The target is an ATP-cone domain-containing protein from a Candidatus Parcubacteria bacterium.

Target sequence: MITVIKKGGEVEAFNLNKIKKSLVSVIERTDLSQEKKNEIVEKITKKILKFAKRRKEIFTSEIEALILMELEKECSQAMKIWREYRLAKVENP

Starting nanobody, numbered sequentially along the chain: QVQLQESGGGLVQAGGSLRLSCAASGNTSDFSGVGWYRQAPGKEREFVAAILRDGTANYADSVKGRFTISRDNAKNTVYLQMNSLKPEDTAVYYCASGIDFYWGQGTQVTVSS

This is the structural model for those sequences.
Amino acid sequence: MITVIKKGGEVEAFNLNKIKKSLVSVIERTDLSQEKKNEIVEKITKKILKFAKRRKEIFTSEIEALILMELEKECSQAMKIWREYRLAKVENP
Amino acid sequence: QVQLQESGGGLVQAGGSLRLSCAASGNTSDFSGVGWYRQAPGKEREFVAAILRDGTANYADSVKGRFTISRDNAKNTVYLQMNSLKPEDTAVYYCASGIDFYWGQGTQVTVSS
């Protein structure tokens, strides 16, 4: 079982579907074609899973950094939207 | 392919500073976001900091306020300025571009008490 360590030390199970839903939510707000949107979500989801399978524990700050780096590679618009999306969540903990 | 080379490690007393460099060569058009990681003996590789192409930085909570990541795109180099070093910062430090394709060789940092 892969675990995620949140800020403050809380532990939860790694949930790829949660990450995928967030990626879809952000990608849908871009100007990309639907075909490209689907491609990027699948590509990044696959890379995140591959990374996580080699780990016992992952910090949320690490997952965030990886997602941002991968989004920047694929579509800088998406990376910026993800950053805004995450800031909105953090402001209301 | 991007080739990454870490440098700048060494032995330093607690409270001291070091600056690590991650120099990219080869096909630097793929040189995008760069992350620094560290691994102490017997521990998993731990995220330290990342910087995006646009200069936006993310930090692990354990180093926030003490470490600063920066980049010089003209030199295709990313720096990690490490201040207020503690013995628990002792590790081999690696830089990587993306998830797995751009790992460097690592540079040893040893902080004595």

All structures and binding effects described here are predictions, and none was measured.

The first variant was T56N/G98Y. In the binder's CDR2, T56 hydrogen-bonded to and rested against the target's R83, while G98 in CDR3 only grazed the target's M69, E70 and K73. Scoring placed the variant far below the starting design in predicted binding. No reliable bound arrangement emerged. A tyrosine may not fit where glycine lay so near a target helix, but the two substitutions were not tested separately.

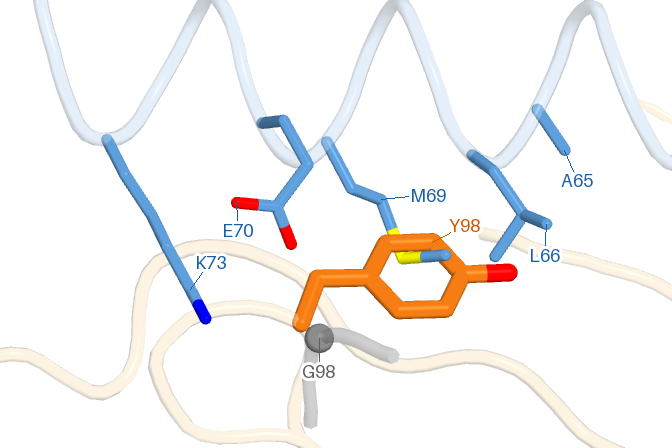
G98Y laid onto the earlier pose, with the old side chain gray, the new one orange and the target's A65, L66, M69, E70 and K73 blue. Here and below, any dashes link polar atoms that lie close in one sampled model; the text goes by what most predictions agree on, which may be fewer bonds.

S29E/T56L/S97R changed all three CDRs. S29 had no steady contact, T56 engaged the target's R83, and S97 brushed its K73. The predicted outcome was a gain in binding, and this became the best design so far. E29 stayed off the target, L56 lay against R83 without the hydrogen bond, and R97 leaned on K73 and formed a backbone hydrogen bond with it. The binder's Y37 also gained contact with the target's L66. The closer fit around CDR3 may have helped, though no single substitution can be credited.

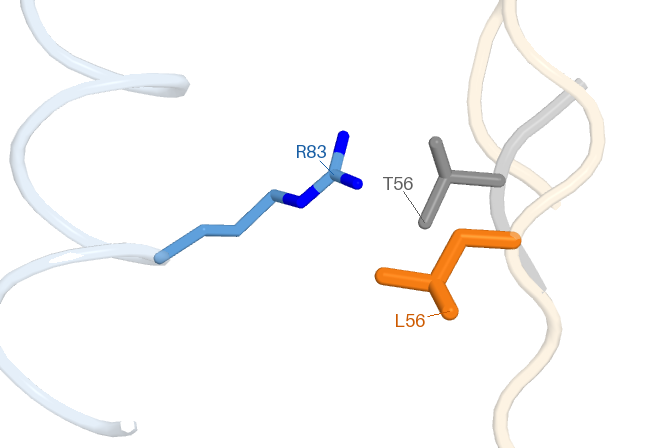
T56L beside the target's R83.

G33P altered a CDR1 glycine that made a backbone hydrogen bond with the target's E72. When it was modeled, the complex was stabilized, and the proline was carried forward. P33 sat against the target's M69, E72 and K73, and the binder's Y37 reached the target's F51. Proline probably supplied a compact nonpolar surface while restraining a flexible loop, which would outweigh the lost hydrogen bond.

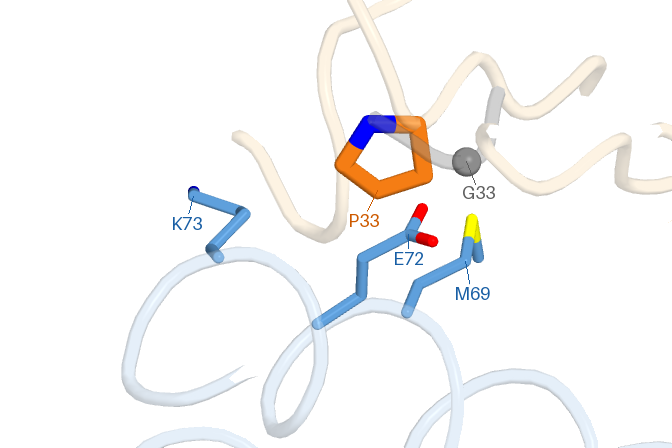
G33P with the target's M69, E72 and K73.

N58L replaced a CDR2 asparagine that touched the target's A65. With it in place, the binder was predicted to outperform the best design so far, so L58 was kept. The leucine retained A65 and reached the target's L68, which the binder's L52 gave up. A hydrophobic side chain likely suited this nonpolar stretch of helix better than a polar amide did.

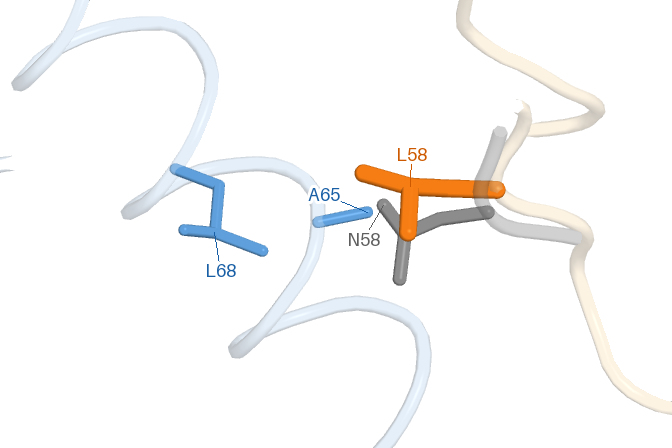
N58L with the target's A65 and L68.

D54E lengthened a CDR2 side chain that formed a salt bridge with the target's R83. Its predicted binding was about level with the best design so far, and D54 stayed. The glutamate paired with the target's K80 instead, apparently trading one salt bridge for another of similar worth.

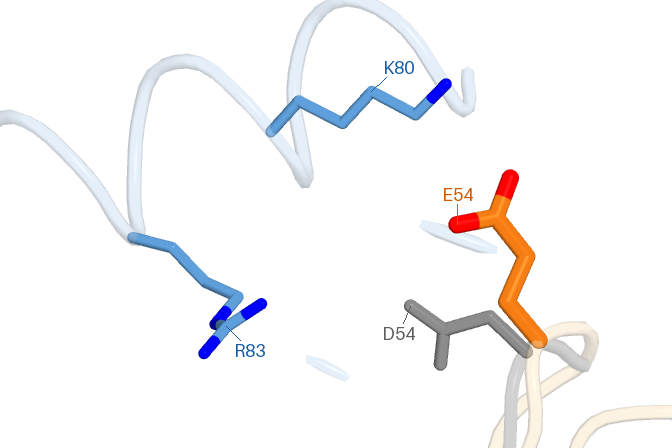
D54E with the target's K80 and R83.

L52F/R97Y/F101K came next. In CDR2, L52 lay against the target's M69 and E72. In CDR3, R97 made its backbone hydrogen bond with K73, despite their like charges, and F101 rested on the target's K47, K50 and F51. The computed outcome was a large loss of binding. The binder shifted, with F52 meeting A65, L68, M69 and M79, while Y97 and K101 held no steady contact. The bulkier ring may have displaced the binder, and nearby lysines may have repelled K101, but these effects could not be separated.

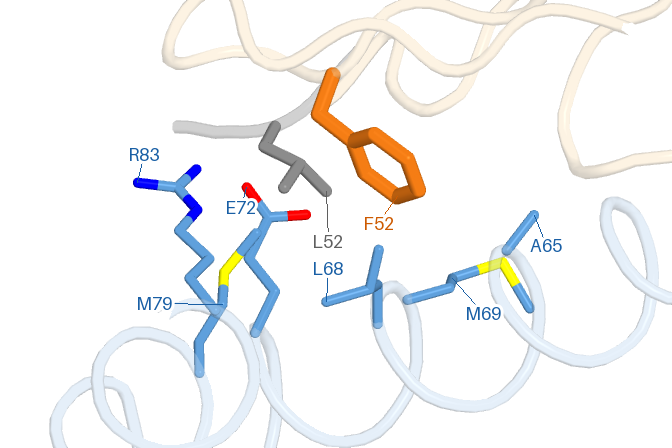
L52F with the target's A65, L68, M69, E72, M79 and R83.

P33V/L52N changed two binder residues that shared the target's M69 and E72, with P33 also touching K73. When the pair was modeled, the complex was strongly destabilized, and the binder could not be placed with confidence. Losing the proline's constraint or putting a polar amide against methionine could each have been responsible.

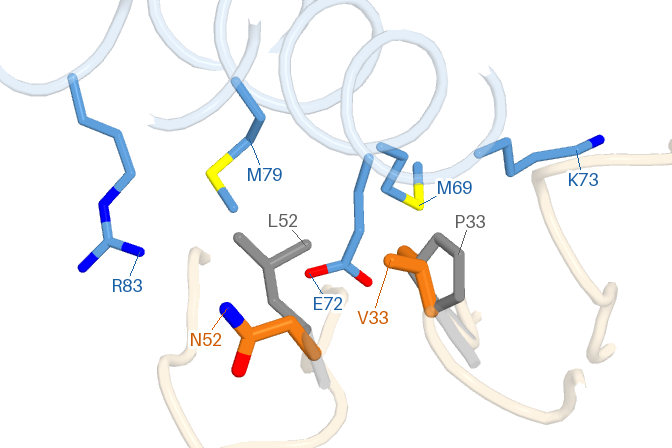
P33V/L52N laid onto the earlier pose, with the target's M69, E72, K73, M79 and R83.

P33V was then tried alone, at the same contact with the target's M69, E72 and K73. With valine in place, the binder fell far short of the best design so far in predicted binding, again without a dependable pose. This substitution was therefore enough to cause such a loss. Since valine is also small and nonpolar, proline's advantage probably lay in its ring shape and backbone geometry.

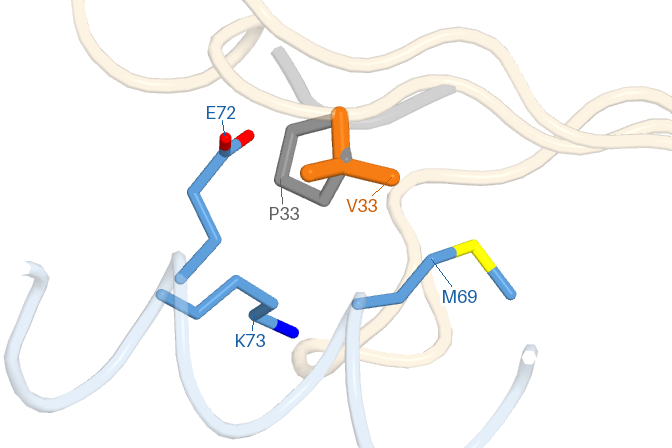
P33V laid onto the earlier pose, with the target's M69, E72 and K73.

A50L enlarged a CDR2 alanine that touched the target's M69. Scoring put its predicted binding far below the best design so far, and its position on the target was uncertain. The alanine likely occupied a tight space against the methionine, with no room for leucine.

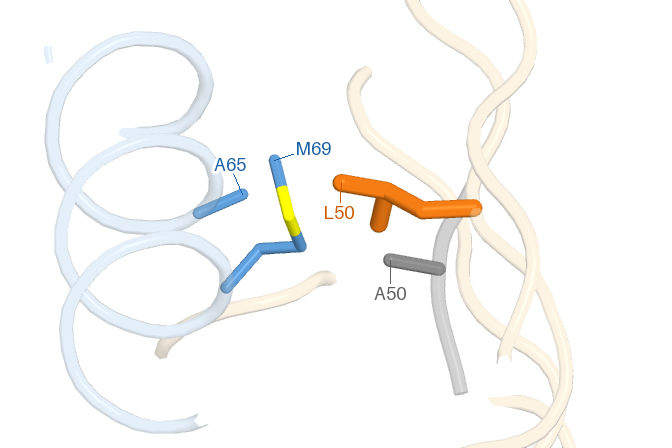
A50L with the target's A65 and M69.

L56G removed the CDR2 side chain lying against the target's R83. The predicted outcome was no real change in binding, and L56 was retained. Glycine kept only a faint contact with R83, which suggested that the leucine had contributed little. Visible contact need not mean much binding energy.

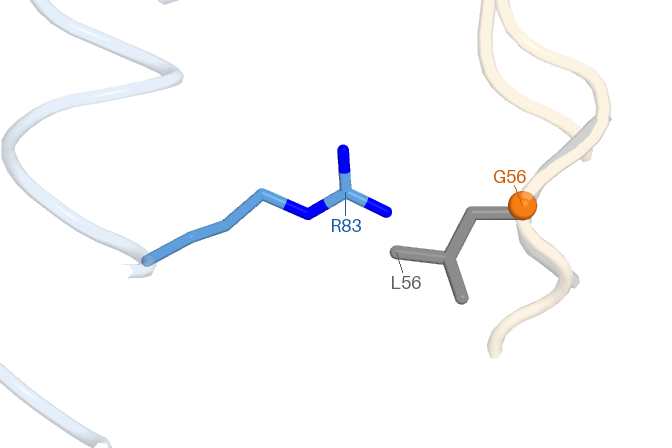
L56G beside the target's R83.

P33Y/L52T/F101M involved the binder's P33 and L52, both against the target's M69 and E72, and its F101, against K47, K50 and F51. When this variant was modeled, the complex was greatly destabilized and no trustworthy arrangement was found. Given the valine result, losing P33 may have sufficed, so little could be learned about T52 or M101.

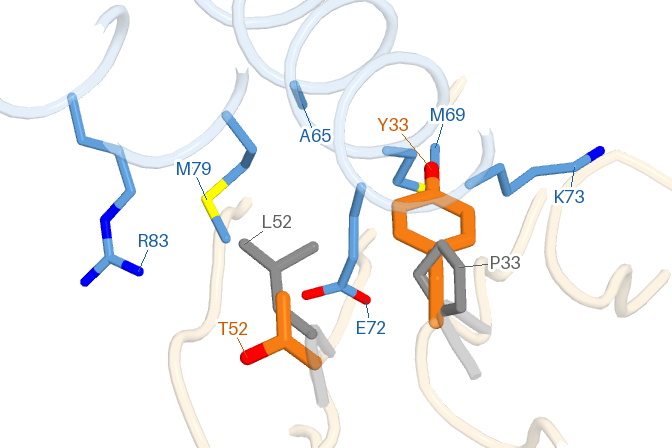
P33Y/L52T laid onto the earlier pose, with the target's A65, M69, E72, K73, M79 and R83.

L56F/F101D replaced the leucine beside the target's R83 and the phenylalanine on its K47, K50 and F51. With both in place, the binder was predicted to outperform the best design so far, and both were carried forward. F56 lay against R83, while D101 exchanged the ring's contacts for a salt bridge with K50. An acid plausibly suited this lysine-rich patch, and an aromatic ring can interact favorably with arginine. Neither substitution was isolated, so their shares were unknown.

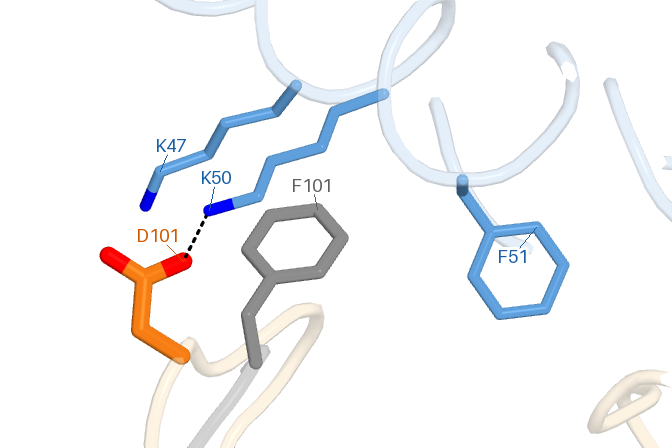
F101D with the target's K47, K50 and F51.

L52K put a positive charge in place of the leucine that now touched the target's M69, E72 and M79. Scoring left it far below the best design so far in predicted binding, with no credible bound structure. Although E72 offered an opposite charge, burying lysine near two methionines was probably too costly. Every other variant that replaced L52 had also fared badly, though always with additional substitutions.

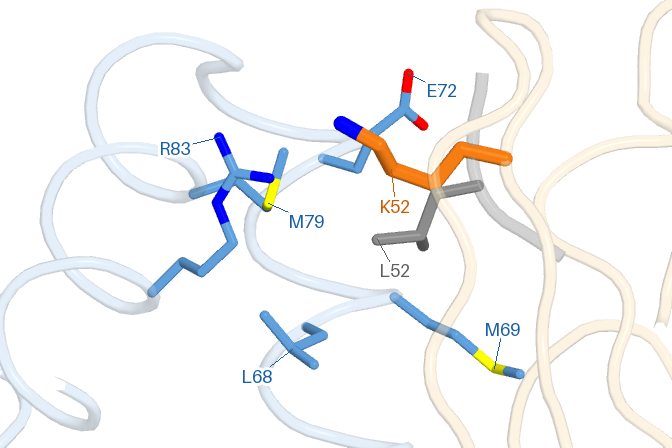
L52K with the target's L68, M69, E72, M79 and R83.

G98N added a side chain to the CDR3 glycine that skimmed the target's M69, E70 and K73. The expected outcome was a loss of binding. N98 touched and hydrogen-bonded to E70, but the binder's Y37 lost the target's F51 and L66, and its E44 lost R54. Making room for the side chain seemed to cost more in framework contacts than the new bond returned.

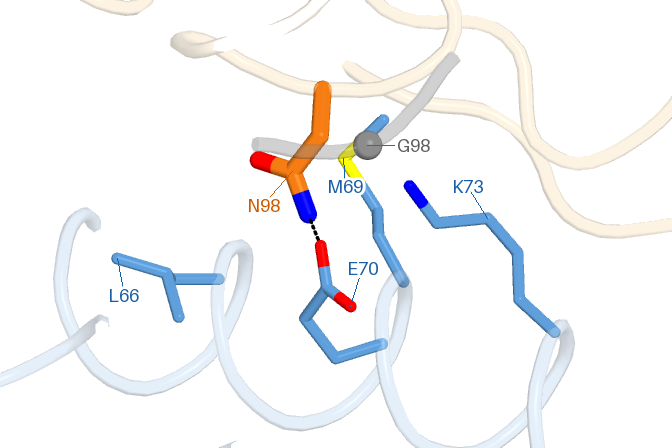
G98N with the target's L66, M69, E70 and K73.

V34F enlarged a CDR1 valine that had only marginal contact with the target's M69. When it was modeled, the complex was destabilized. F34 remained just as marginal, and the binder's I99 gained contact with the target's F51, so the contacts did not explain the loss. The ring may have disturbed the nanobody's own core.

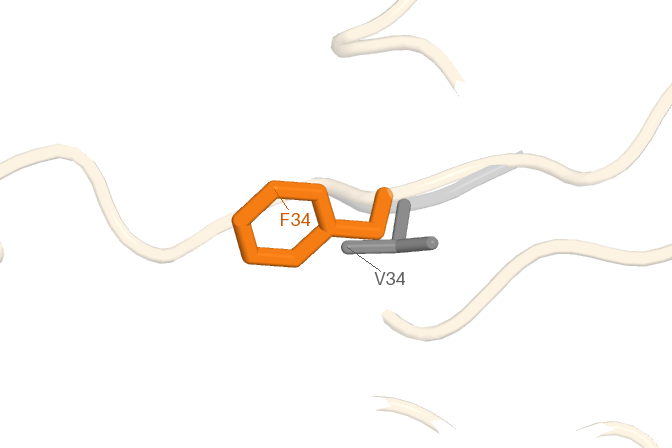
V34F, with no target residue close enough to be drawn.

S32P replaced a CDR1 serine that hydrogen-bonded to the target's E72. With it in place, the binder was predicted to underperform the best design so far by a wide margin. P32 made no steady contact, P33 lost E72, and Y37 lost the target's F51 and L66, despite some new contacts elsewhere. Proline cannot donate a hydrogen bond, and here it probably also distorted the loop. What helped at position 33 did not transfer to its neighbor.

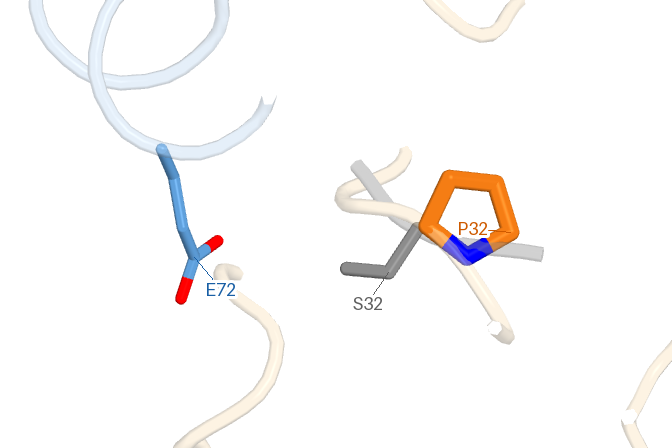
S32P beside the target's E72.

D54E/F56R/G98L changed the binder's D54 and F56, which met the target's R83 through a salt bridge and a ring contact, along with G98, which grazed M69, E70 and K73. Scoring placed its predicted binding far below the best design so far, and no convincing pose was obtained. D54E alone had been tolerated in an earlier design, which pointed toward repulsion between R56 and R83, crowding by L98, or both. Crowding would fit the losses in both other variants that replaced G98.

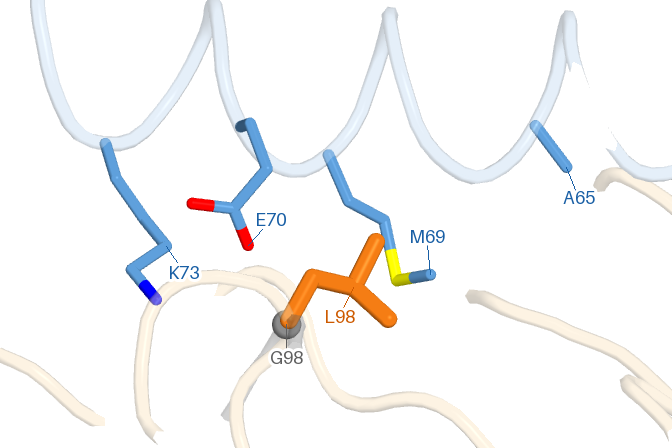
G98L laid onto the earlier pose, with the target's A65, M69, E70 and K73.

The best design overall was the one produced by L56F/F101D, which differed from the start by S29E/G33P/T56F/N58L/S97R/F101D. It was predicted to bind far better than the starting nanobody, with a confidently modeled interface.

Final sequence: QVQLQESGGGLVQAGGSLRLSCAASGNTEDFSPVGWYRQAPGKEREFVAAILRDGFALYADSVKGRFTISRDNAKNTVYLQMNSLKPEDTAVYYCARGIDDYWGQGTQVTVSS

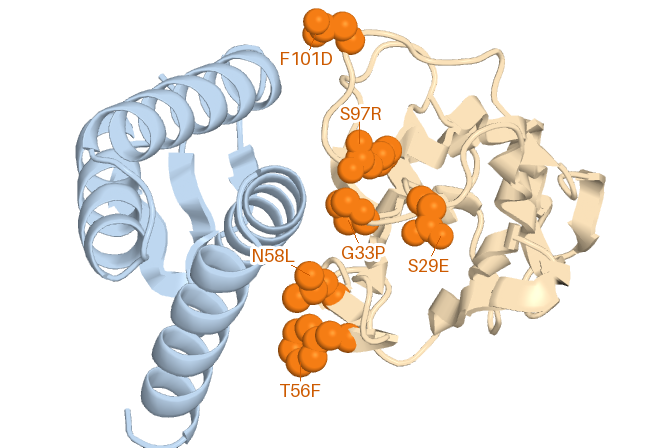
The whole final complex, with the target pale blue, the binder pale orange and the side chains that differ from the start as orange spheres.

The predictions favored a close, largely nonpolar fit along the target's helical surface from A65 to K73, centered on M69. On the binder, that meant proline at 33, a small alanine at 50, leucines at 52 and 58, and glycine at 98. Framework residues Y37 and F47, with I99 in CDR3, extended this surface over the target's F51, A65, L66 and E70, although they were never varied.

Around that center, the predictions favored complementary polar groups: a hydrogen-bond donor at binder position 32 for the target's E72, and acids at 54 and 101 for its R83 or K80 and its K50. D101, like R97 beside K73, arrived only with other substitutions, so its individual value was less certain. Position 56 was more forgiving, accepting glycine, leucine or phenylalanine. The changes to avoid, by these predictions, were replacing P33, adding bulk at 34, 50 or 98, putting proline at 32, and placing lysine at 52. Positive charges at 56 and 101, facing the target's basic residues, were also suspect, though they were tried only in combinations.